Q: The target is a bacterial four-helix bundle protein: MFKFENLKVYQKALVFADIVYRITNSWPKQEIYGLTNQFRRAAISIALNIAEGSSRTNKDFSHFLSLARGSCFECVAILMIAKNQKLITNNQYLDIYGKCLEMSKMLSSLRTKINGN

The starting binder is a nanobody, numbered sequentially rather than by an antibody scheme: QVQLQESGGGLVQAGGSLRLSCAASGTIRDIAIAGWYRQAPGKEREFVATIRGDDRKNYADSVKGRFTISRDNAKNTVYLQMNSLKPEDTAVYYCAVLLYNGGFKTYWGQGTQVTVSS

The two are predicted to dock like this:
């Protein structure tokens, strides 16, 4: 078992990706710009950047945590597009937005911790 | 339901090459990430290489420039081309995939031995 598997933010990122896969399962197969694929890739990239960074030095890990946080913001951008296209309910929007915000804060805290602050 | 079978390991002299294969039973179209890990006797299992669903590749510093990860979705197979092998590369090599099947799960192969002699 790798050390990153015990990180709470990594576990939350996998649960979040599962949520995104489940809600996009019902999306039309022919969407503009392939939003299903874009959302799924952004969502899983949060977890994958945490995992990849953990295999490197603390300096590199800090960089990959910033990339993971960027993937949270990408998920929010895609989420806003999906809401505007009525692909999700307002309740789904608020729930997923809140999860992205929580993960973003956790990633910032972890990044500060490994930088020695 | 998903099973991984590694092959292609063996004994090779330093400077030689091997190609590892990891064949998946079942569909791997929803792979989030696949990778190779290795464990030498008495050491921790360590990351070697990964390939993401969007084909982004990452390598451990110790293998960069010598190893290449790839995949063939039609064959449900992930490959590791290992060139310029060194005795330090001697280990059991494990394939792992993270994929979605009613949830995200990591599947591990049973491992294949790679031995590099001086």
């Amino acid at each position: 078992m790798f050390k990153f598997e015990n990180l709470k933010v990594y576990q939350k990122a996998l649960v979040f990706a599962d949520i995104v896969y489940r809600i996009t399962n019902s999306w039309p197969k022919q969407e503009i710009y392939g939003l299903t694929n874009q959302f799924r890739r952004a969502a899983i990239s949060i977890a994958l950047n945490i995992a990849e960074g953990s295999s490197r030095t603390n300096k590199d890990f800090s960089h990959f945590l910033s990339l993971a946080r960027g993937s949270c913001f990408e998920c929010v951008a895609i989420l806003m597009i999906a809401k505007n296209q009525k692909l999700i309910t307002n309740n789904q929007y608020l729930d997923i937005y809140g999860k992205c915000l929580e993960m973003s804060k956790m990633l910032s805290s972890l990044r500060t911790k490994i930088n020695g602050n | 339901q998903v099973q991984l079978q590694e092959s292609g390991g063996g004994l090779v002299q330093a400077g030689g090459s091997l190609r590892l294969s990891c064949a998946a039973s079942g569909t791997i179209r929803d792979i989030a990430i696949a990778g190779w890990y290795r464990q030498a006797p008495g050491k921790e299992r360590e990351f070697v290489a990964t390939i993401r669903g969007d084909d982004r590749k990452n390598y451990a510093d110790s293998v960069k420039g010598r190893f290449t990860i790839s995949r063939d979705n039609a064959k449900n197979t992930v490959y590791l081309q290992m060139n310029s092998l060194k005795p330090e590369d001697t280990a059991v090599y494990y394939c792992a995939v993270l994929l979605y099947n009613g949830g995200f799960k990591t599947y591990w192969g049973q491992g294949t031995q790679v031995t590099v002699s001086s």

Where do they meet?

A: All structures and binding effects here are inferred by computation, not measured. The site is mostly helical. The binder's CDR1 loop rests on hydrophobic target residues I44 and L48, CDR2 reaches L48, N49 and E52, and CDR3 covers A17, D18 and Y21. Framework residues Y37 and W108 meet target F2.

Q: The first step makes A32V in CDR1, where alanine rests on target I44, and G53W in CDR2, where glycine grazes target R41. What's the likely effect?

A: Likely a loss in binding, so the start remains the running best. V32 adds target L48 and W53 lies against R41, but binder R52 and N58 lose their polar bonds to target E52. The added bulk may displace CDR2.

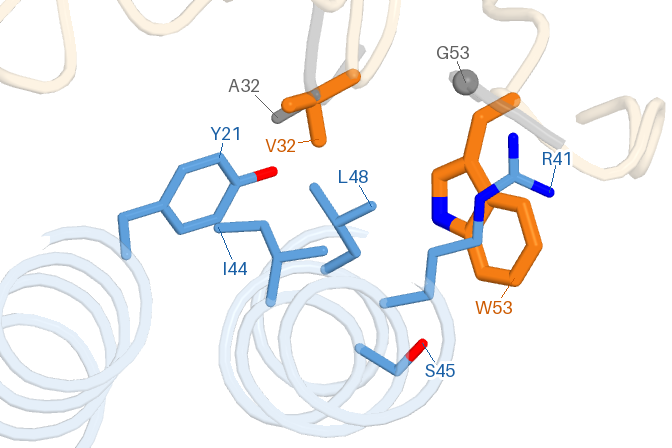
A32V and G53W near target R41, I44 and L48, with old side chains gray, new ones orange and target residues blue. Only one of the repeated predictions is pictured each time, with dashes for its possible hydrogen bonds; the text follows the consensus of the predictions, so the two can differ.

Q: Binder I33 sits against target L48, while T106 in CDR3 has no steady contact. Are I33L and T106S expected to enhance or reduce affinity?

A: They are expected to enhance it, and both carry forward. L33 still meets L48, and S106 brushes target E5. Binder D54 gains a salt bridge with target R41, and binder K64 no longer sits near the like-charged target R56. A subtle reseating may improve the charge pairing, though neither replacement can take sole credit.

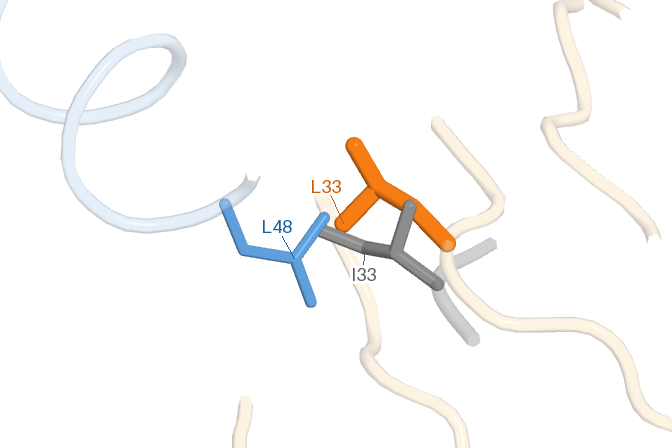
I33L beside target L48.

Q: Binder R52 lies on target L48, hydrogen-bonds to N49 and forms a salt bridge with E52. Is R52Y, with A32I beside target I44, stronger or weaker than the running best?

A: Much weaker, by prediction. I32 keeps I44 and Y52 keeps L48, but the bonds to N49 and E52 disappear. Tyrosine apparently supplies arginine's packing without replacing its charged tip.

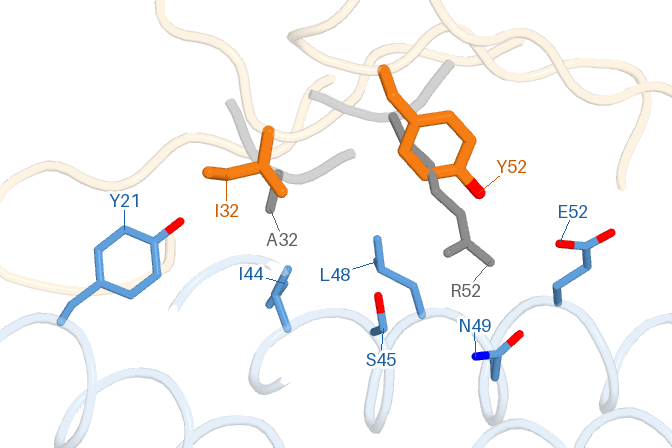
R52Y and A32I near target I44, L48, N49 and E52.

Q: What's the likely effect of D30E in CDR1 and G102K in CDR3? The aspartate grazes target Y21, and the glycine grazes D18 and R22.

A: Likely no real change, so the pair isn't adopted. The longer E30 rests against Y21 and hydrogen-bonds to it, while K102 only brushes R22. The effects may be small or may cancel.

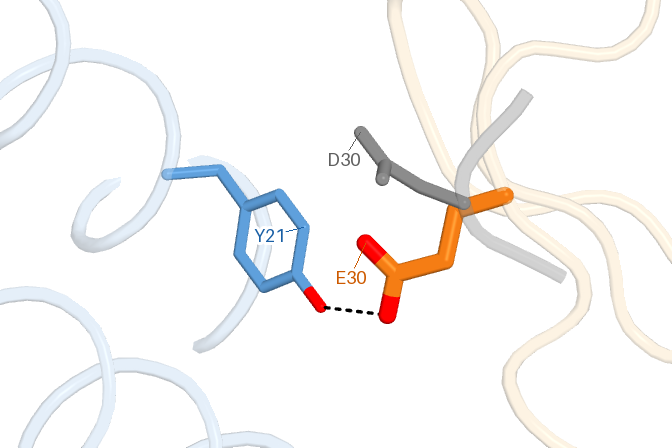
D30E beside target Y21.

Q: R52A shortens the arginine bonded to target N49 and E52. L98P changes a CDR3 leucine lightly touching target Y10, L14, I44 and L48. Enhancing or reducing?

A: Expected to be sharply reducing. The variant has no reliable placement, so its contacts are unknown. Losing the salt bridge could be responsible, as could proline distorting CDR3.

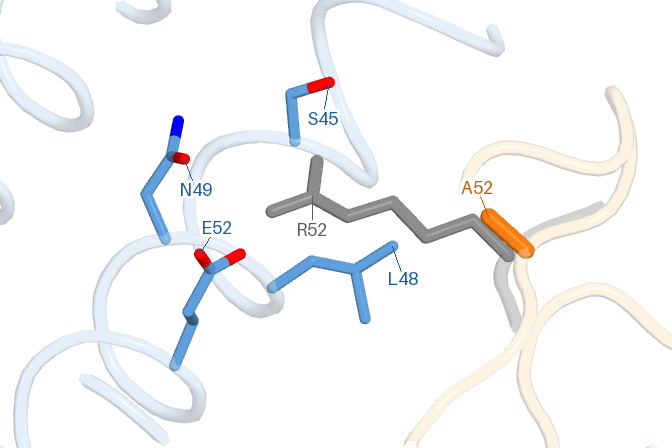
R52A, overlaid on the earlier design's pose, near target L48, N49 and E52.

Q: Binder R56 in CDR2 sits near the like-charged target R41, and binder F104 nestles among target L14, A17, D18, Y21 and I44. Is R56N with F104L stronger or weaker?

A: Predicted to be far weaker, with no trustworthy binding geometry. Leucine may fill the ring's space too poorly for any relief of charge repulsion to compensate.

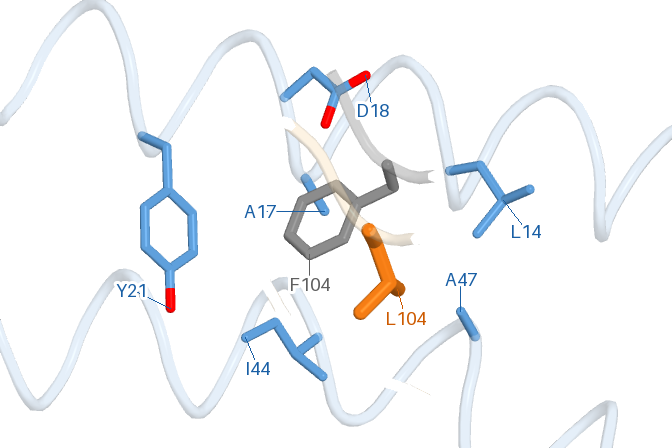
F104L among target L14, A17, D18, Y21 and I44.

Q: In CDR2, N58 hydrogen-bonds to target E52 and R56. In CDR3, Y100 bonds to target D18 and leans on Y21. What's the likely effect of N58L with Y100N?

A: Likely a large loss. L58 touches target E52 and F64 without hydrogen bonds, and N100 scarcely reaches Y21. New contacts appear, from binder F47 to target R56, T50 to E52 and the F104 backbone to D18, but they seem insufficient to replace the lost bonds and aromatic packing.

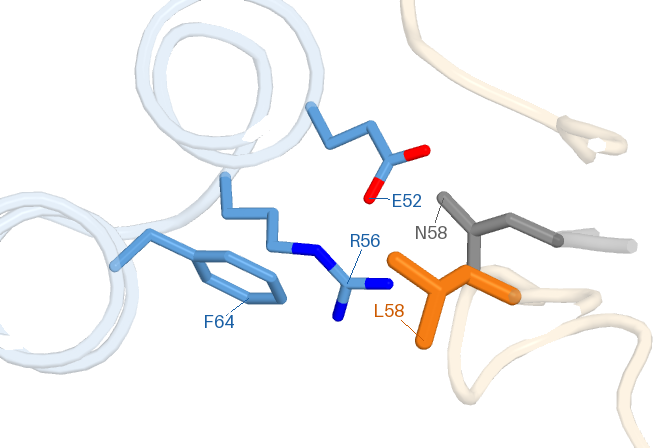
N58L near target E52, R56 and F64.

Q: Binder R52 and N58 both bond to target E52. Should R52K with N58E enhance or reduce affinity?

A: A steep reduction is expected, and the complex can't be modelled with confidence. Lysine keeps the charge but lacks arginine's branched hydrogen-bonding group, while E58 might repel E52. Either could matter.

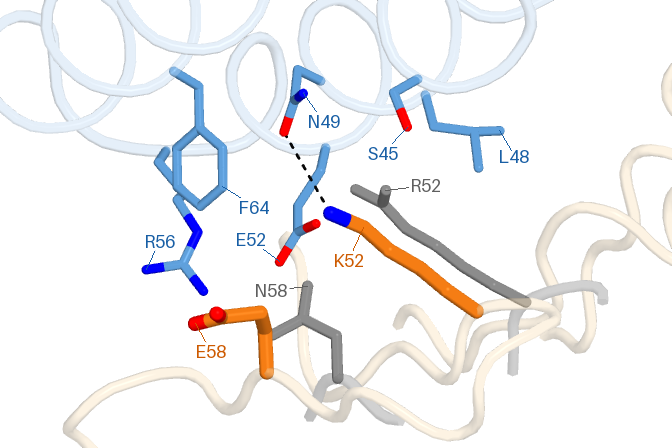
R52K and N58E near target N49, E52 and R56.

Q: Y100D and F104D put aspartates where CDR3's rings cover target D18 and Y21. Is that variant stronger or weaker?

A: Far weaker in the prediction, which settles on no dependable arrangement. The likely cost is stripping away hydrophobic surface while bringing negative charges toward D18.

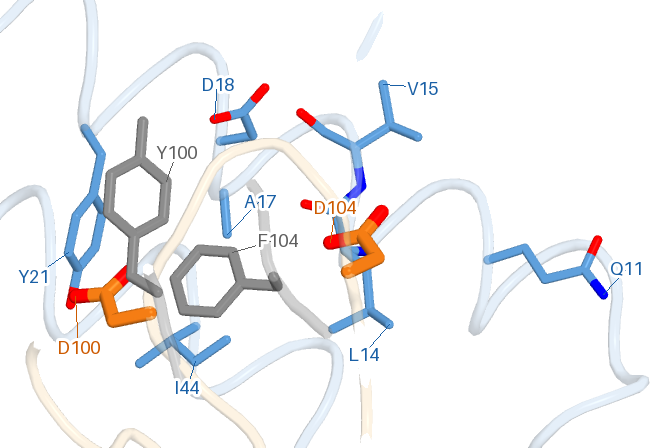
F104D and Y100D, overlaid on the earlier design's pose, near target L14, D18, Y21 and I44.

Q: What's the likely effect of R52S, at the contact with target L48, N49 and E52, plus S106A, where serine brushes target E5?

A: Likely a large loss, with the binder's position uncertain. Since S106 makes so little contact, the missing arginine is the stronger suspect: serine has neither its reach nor its charge.

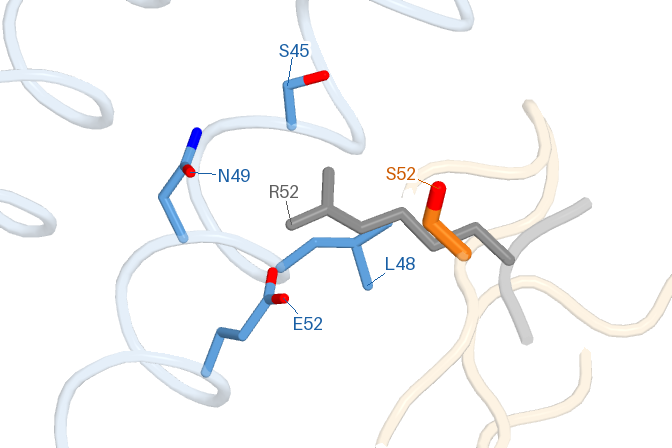
R52S near target L48, N49 and E52.

Q: In CDR2, D54 pairs with target R41, and N58 bonds to target E52 and R56. Are D54Y and N58R enhancing or reducing?

A: Expected to be reducing. Y54 only skims R41. R58 forms a salt bridge with E52 but approaches the positive target R56. That repulsion and the lost D54 pairing may outweigh the gains, which include hydrogen bonds from binder D30 to target Y21 and binder R52 to target S45.

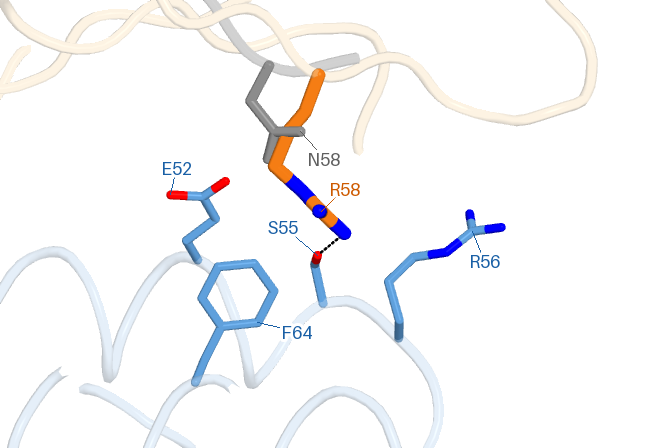
N58R near target E52 and R56.

Q: Binder D30 grazes target Y21, and G103 in CDR3 grazes target D18. Is D30Y with G103E stronger or weaker than the running best?

A: Predicted to be weaker. Y30 rests on Y21, but E103 puts negative charge near D18, and binder Y100 loses its hydrogen bond and packing there. Repulsion or reduced backbone freedom may shift the loop.

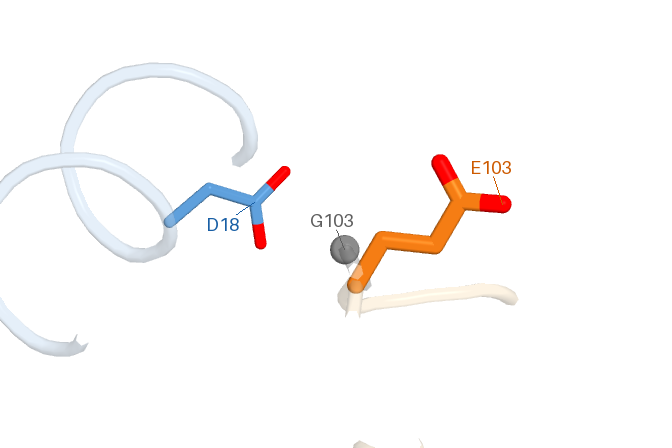
G103E beside target D18.

Q: What's the likely effect of D30E, at that light contact with target Y21, together with L99I, at a CDR3 position with no steady contact?

A: Likely a gain in binding, and both join the running best. E30 again lies against Y21 and hydrogen-bonds to it, while I99 has no steady partner. Glutamate's reach plausibly helps, but D30E with G102K comes out level, so either G102K offsets a benefit or I99 contributes indirectly.

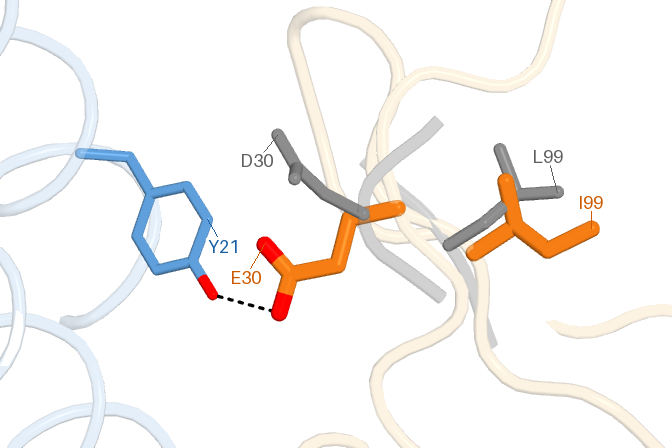
D30E and L99I, shown with target Y21.

Q: E30D shortens that partner of target Y21, and L33R changes the CDR1 leucine on target L48. Enhancing or reducing?

A: Expected to be strongly reducing. D30 loses the hydrogen bond and hardly meets Y21, while R33 still lies against L48. Placing a charge on that hydrophobic patch probably adds to the cost.

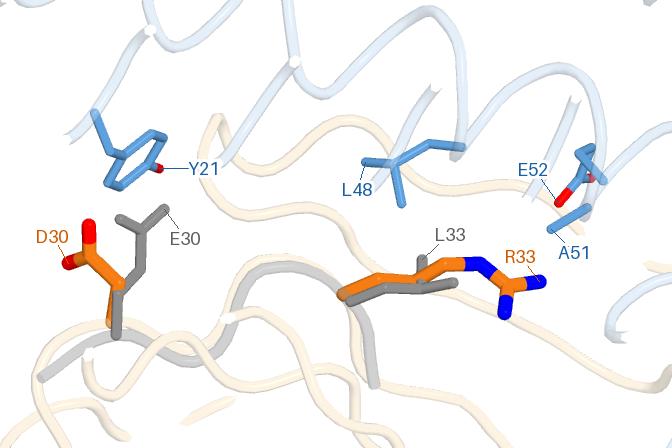
L33R and E30D near target Y21, L48 and E52.

Q: R29 in CDR1 brushes target N25, and binder L98 now rests on target L14. Is R29G with L98A stronger or weaker?

A: Predicted to be much weaker, without a credible docked structure. Alanine may leave a gap beside L14, and glycine may loosen CDR1; this step can't separate the two.

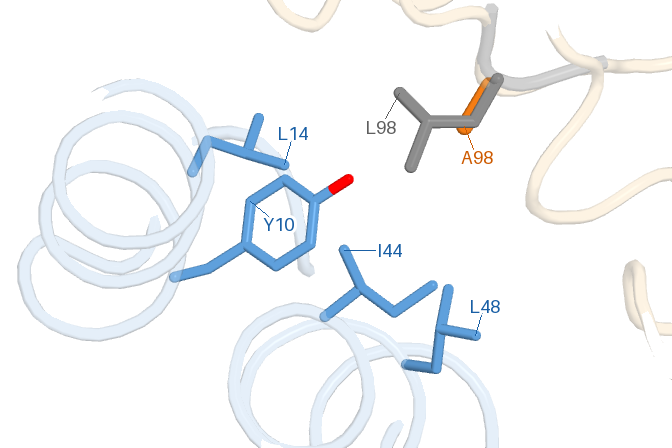
L98A near target Y10, L14, I44 and L48.

Q: The backbone of binder G102 now hydrogen-bonds to target R22, and G103 skims D18 and R22. What's the likely effect of G102S with G103P?

A: Likely a loss. Both new residues merely graze D18, and the R22 bond goes. Binder Y100 also loses its hold on D18, and F104 its packing against target L14. The glycines may permit a turn that positions both rings.

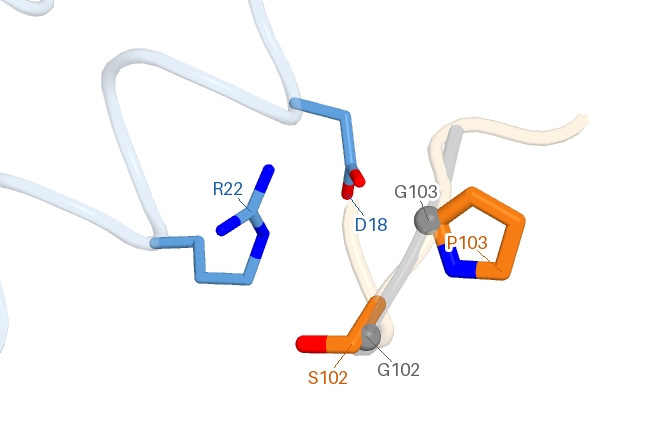
G102S and G103P near target D18 and R22.

Q: G103N changes that glycine near target D18, and F104I changes the ring amid target L14, Y21 and I44. Is the pair enhancing or reducing?

A: Expected to be heavily reducing, with no placement firm enough to show contacts. Branched isoleucine may fit poorly where a flat ring sits, and asparagine may alter the turn.

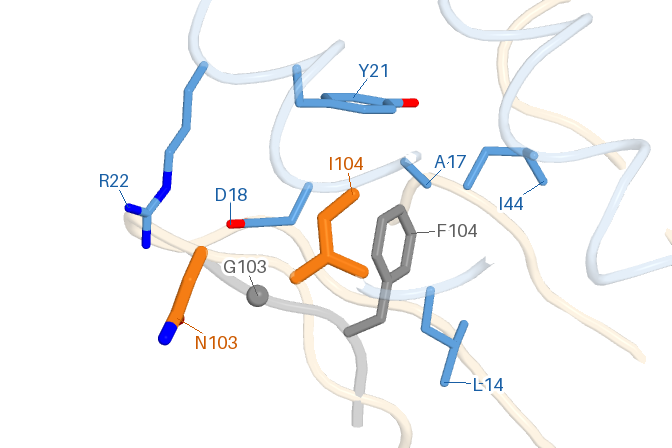
F104I and G103N near target L14, D18, Y21 and I44.

Q: Binder N58 now bonds to target R56, while Y100 holds target D18 and Y21. Is N58D with Y100M stronger or weaker?

A: Far weaker, as computed, and how it would sit is unclear. Methionine has no hydroxyl to offer D18, and D58, although it might attract target R56, could be repelled by target E52.

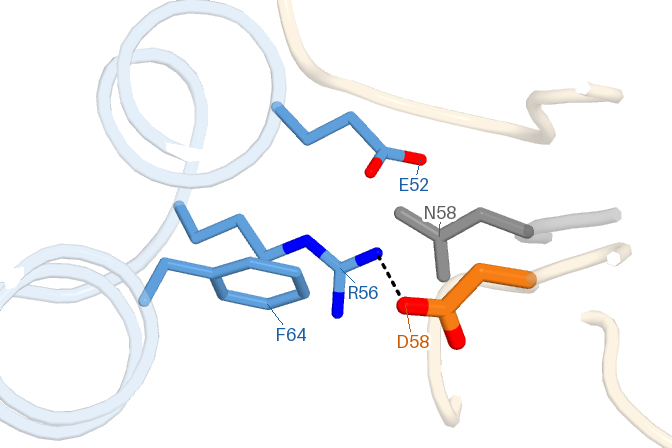
N58D near target E52, R56 and F64.

Q: Which design is best overall?

A: The one carrying D30E, I33L, L99I and T106S, predicted to bind far better than the start, with moderate confidence in its interface: QVQLQESGGGLVQAGGSLRLSCAASGTIREIALAGWYRQAPGKEREFVATIRGDDRKNYADSVKGRFTISRDNAKNTVYLQMNSLKPEDTAVYYCAVLIYNGGFKSYWGQGTQVTVSS

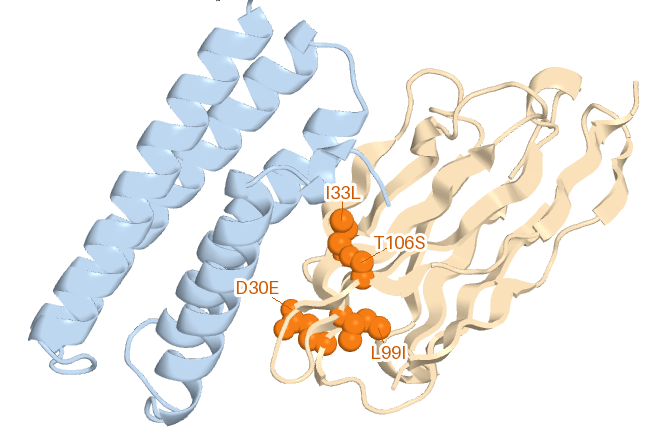
The final complex, with the target pale blue, the binder pale orange and side chains that differ from the start as orange spheres.

Q: What does this target want from a binder?

A: The predictions favor arginine at binder position 52, spanning target L48, N49 and E52, and aromatic rings in CDR3: Y100 bonding to target D18, and F104 filling the patch around L14, Y21 and I44. In support, they favor leucines at 33 and 98 against target L48 and L14, glutamate at 30 reaching Y21, aspartate at 54 near R41, and neutral, polar asparagine at 58 beside the oppositely charged target E52 and R56. Glycines at 102 and 103 appear to keep the rings seated.

Because the replacements come in pairs, these individual roles are inferences. Still, the predictions argue against replacing R52 or either ring, crowding binder positions 32 and 53, stiffening the CDR3 turn, or putting a charge at 33, 58 or 103.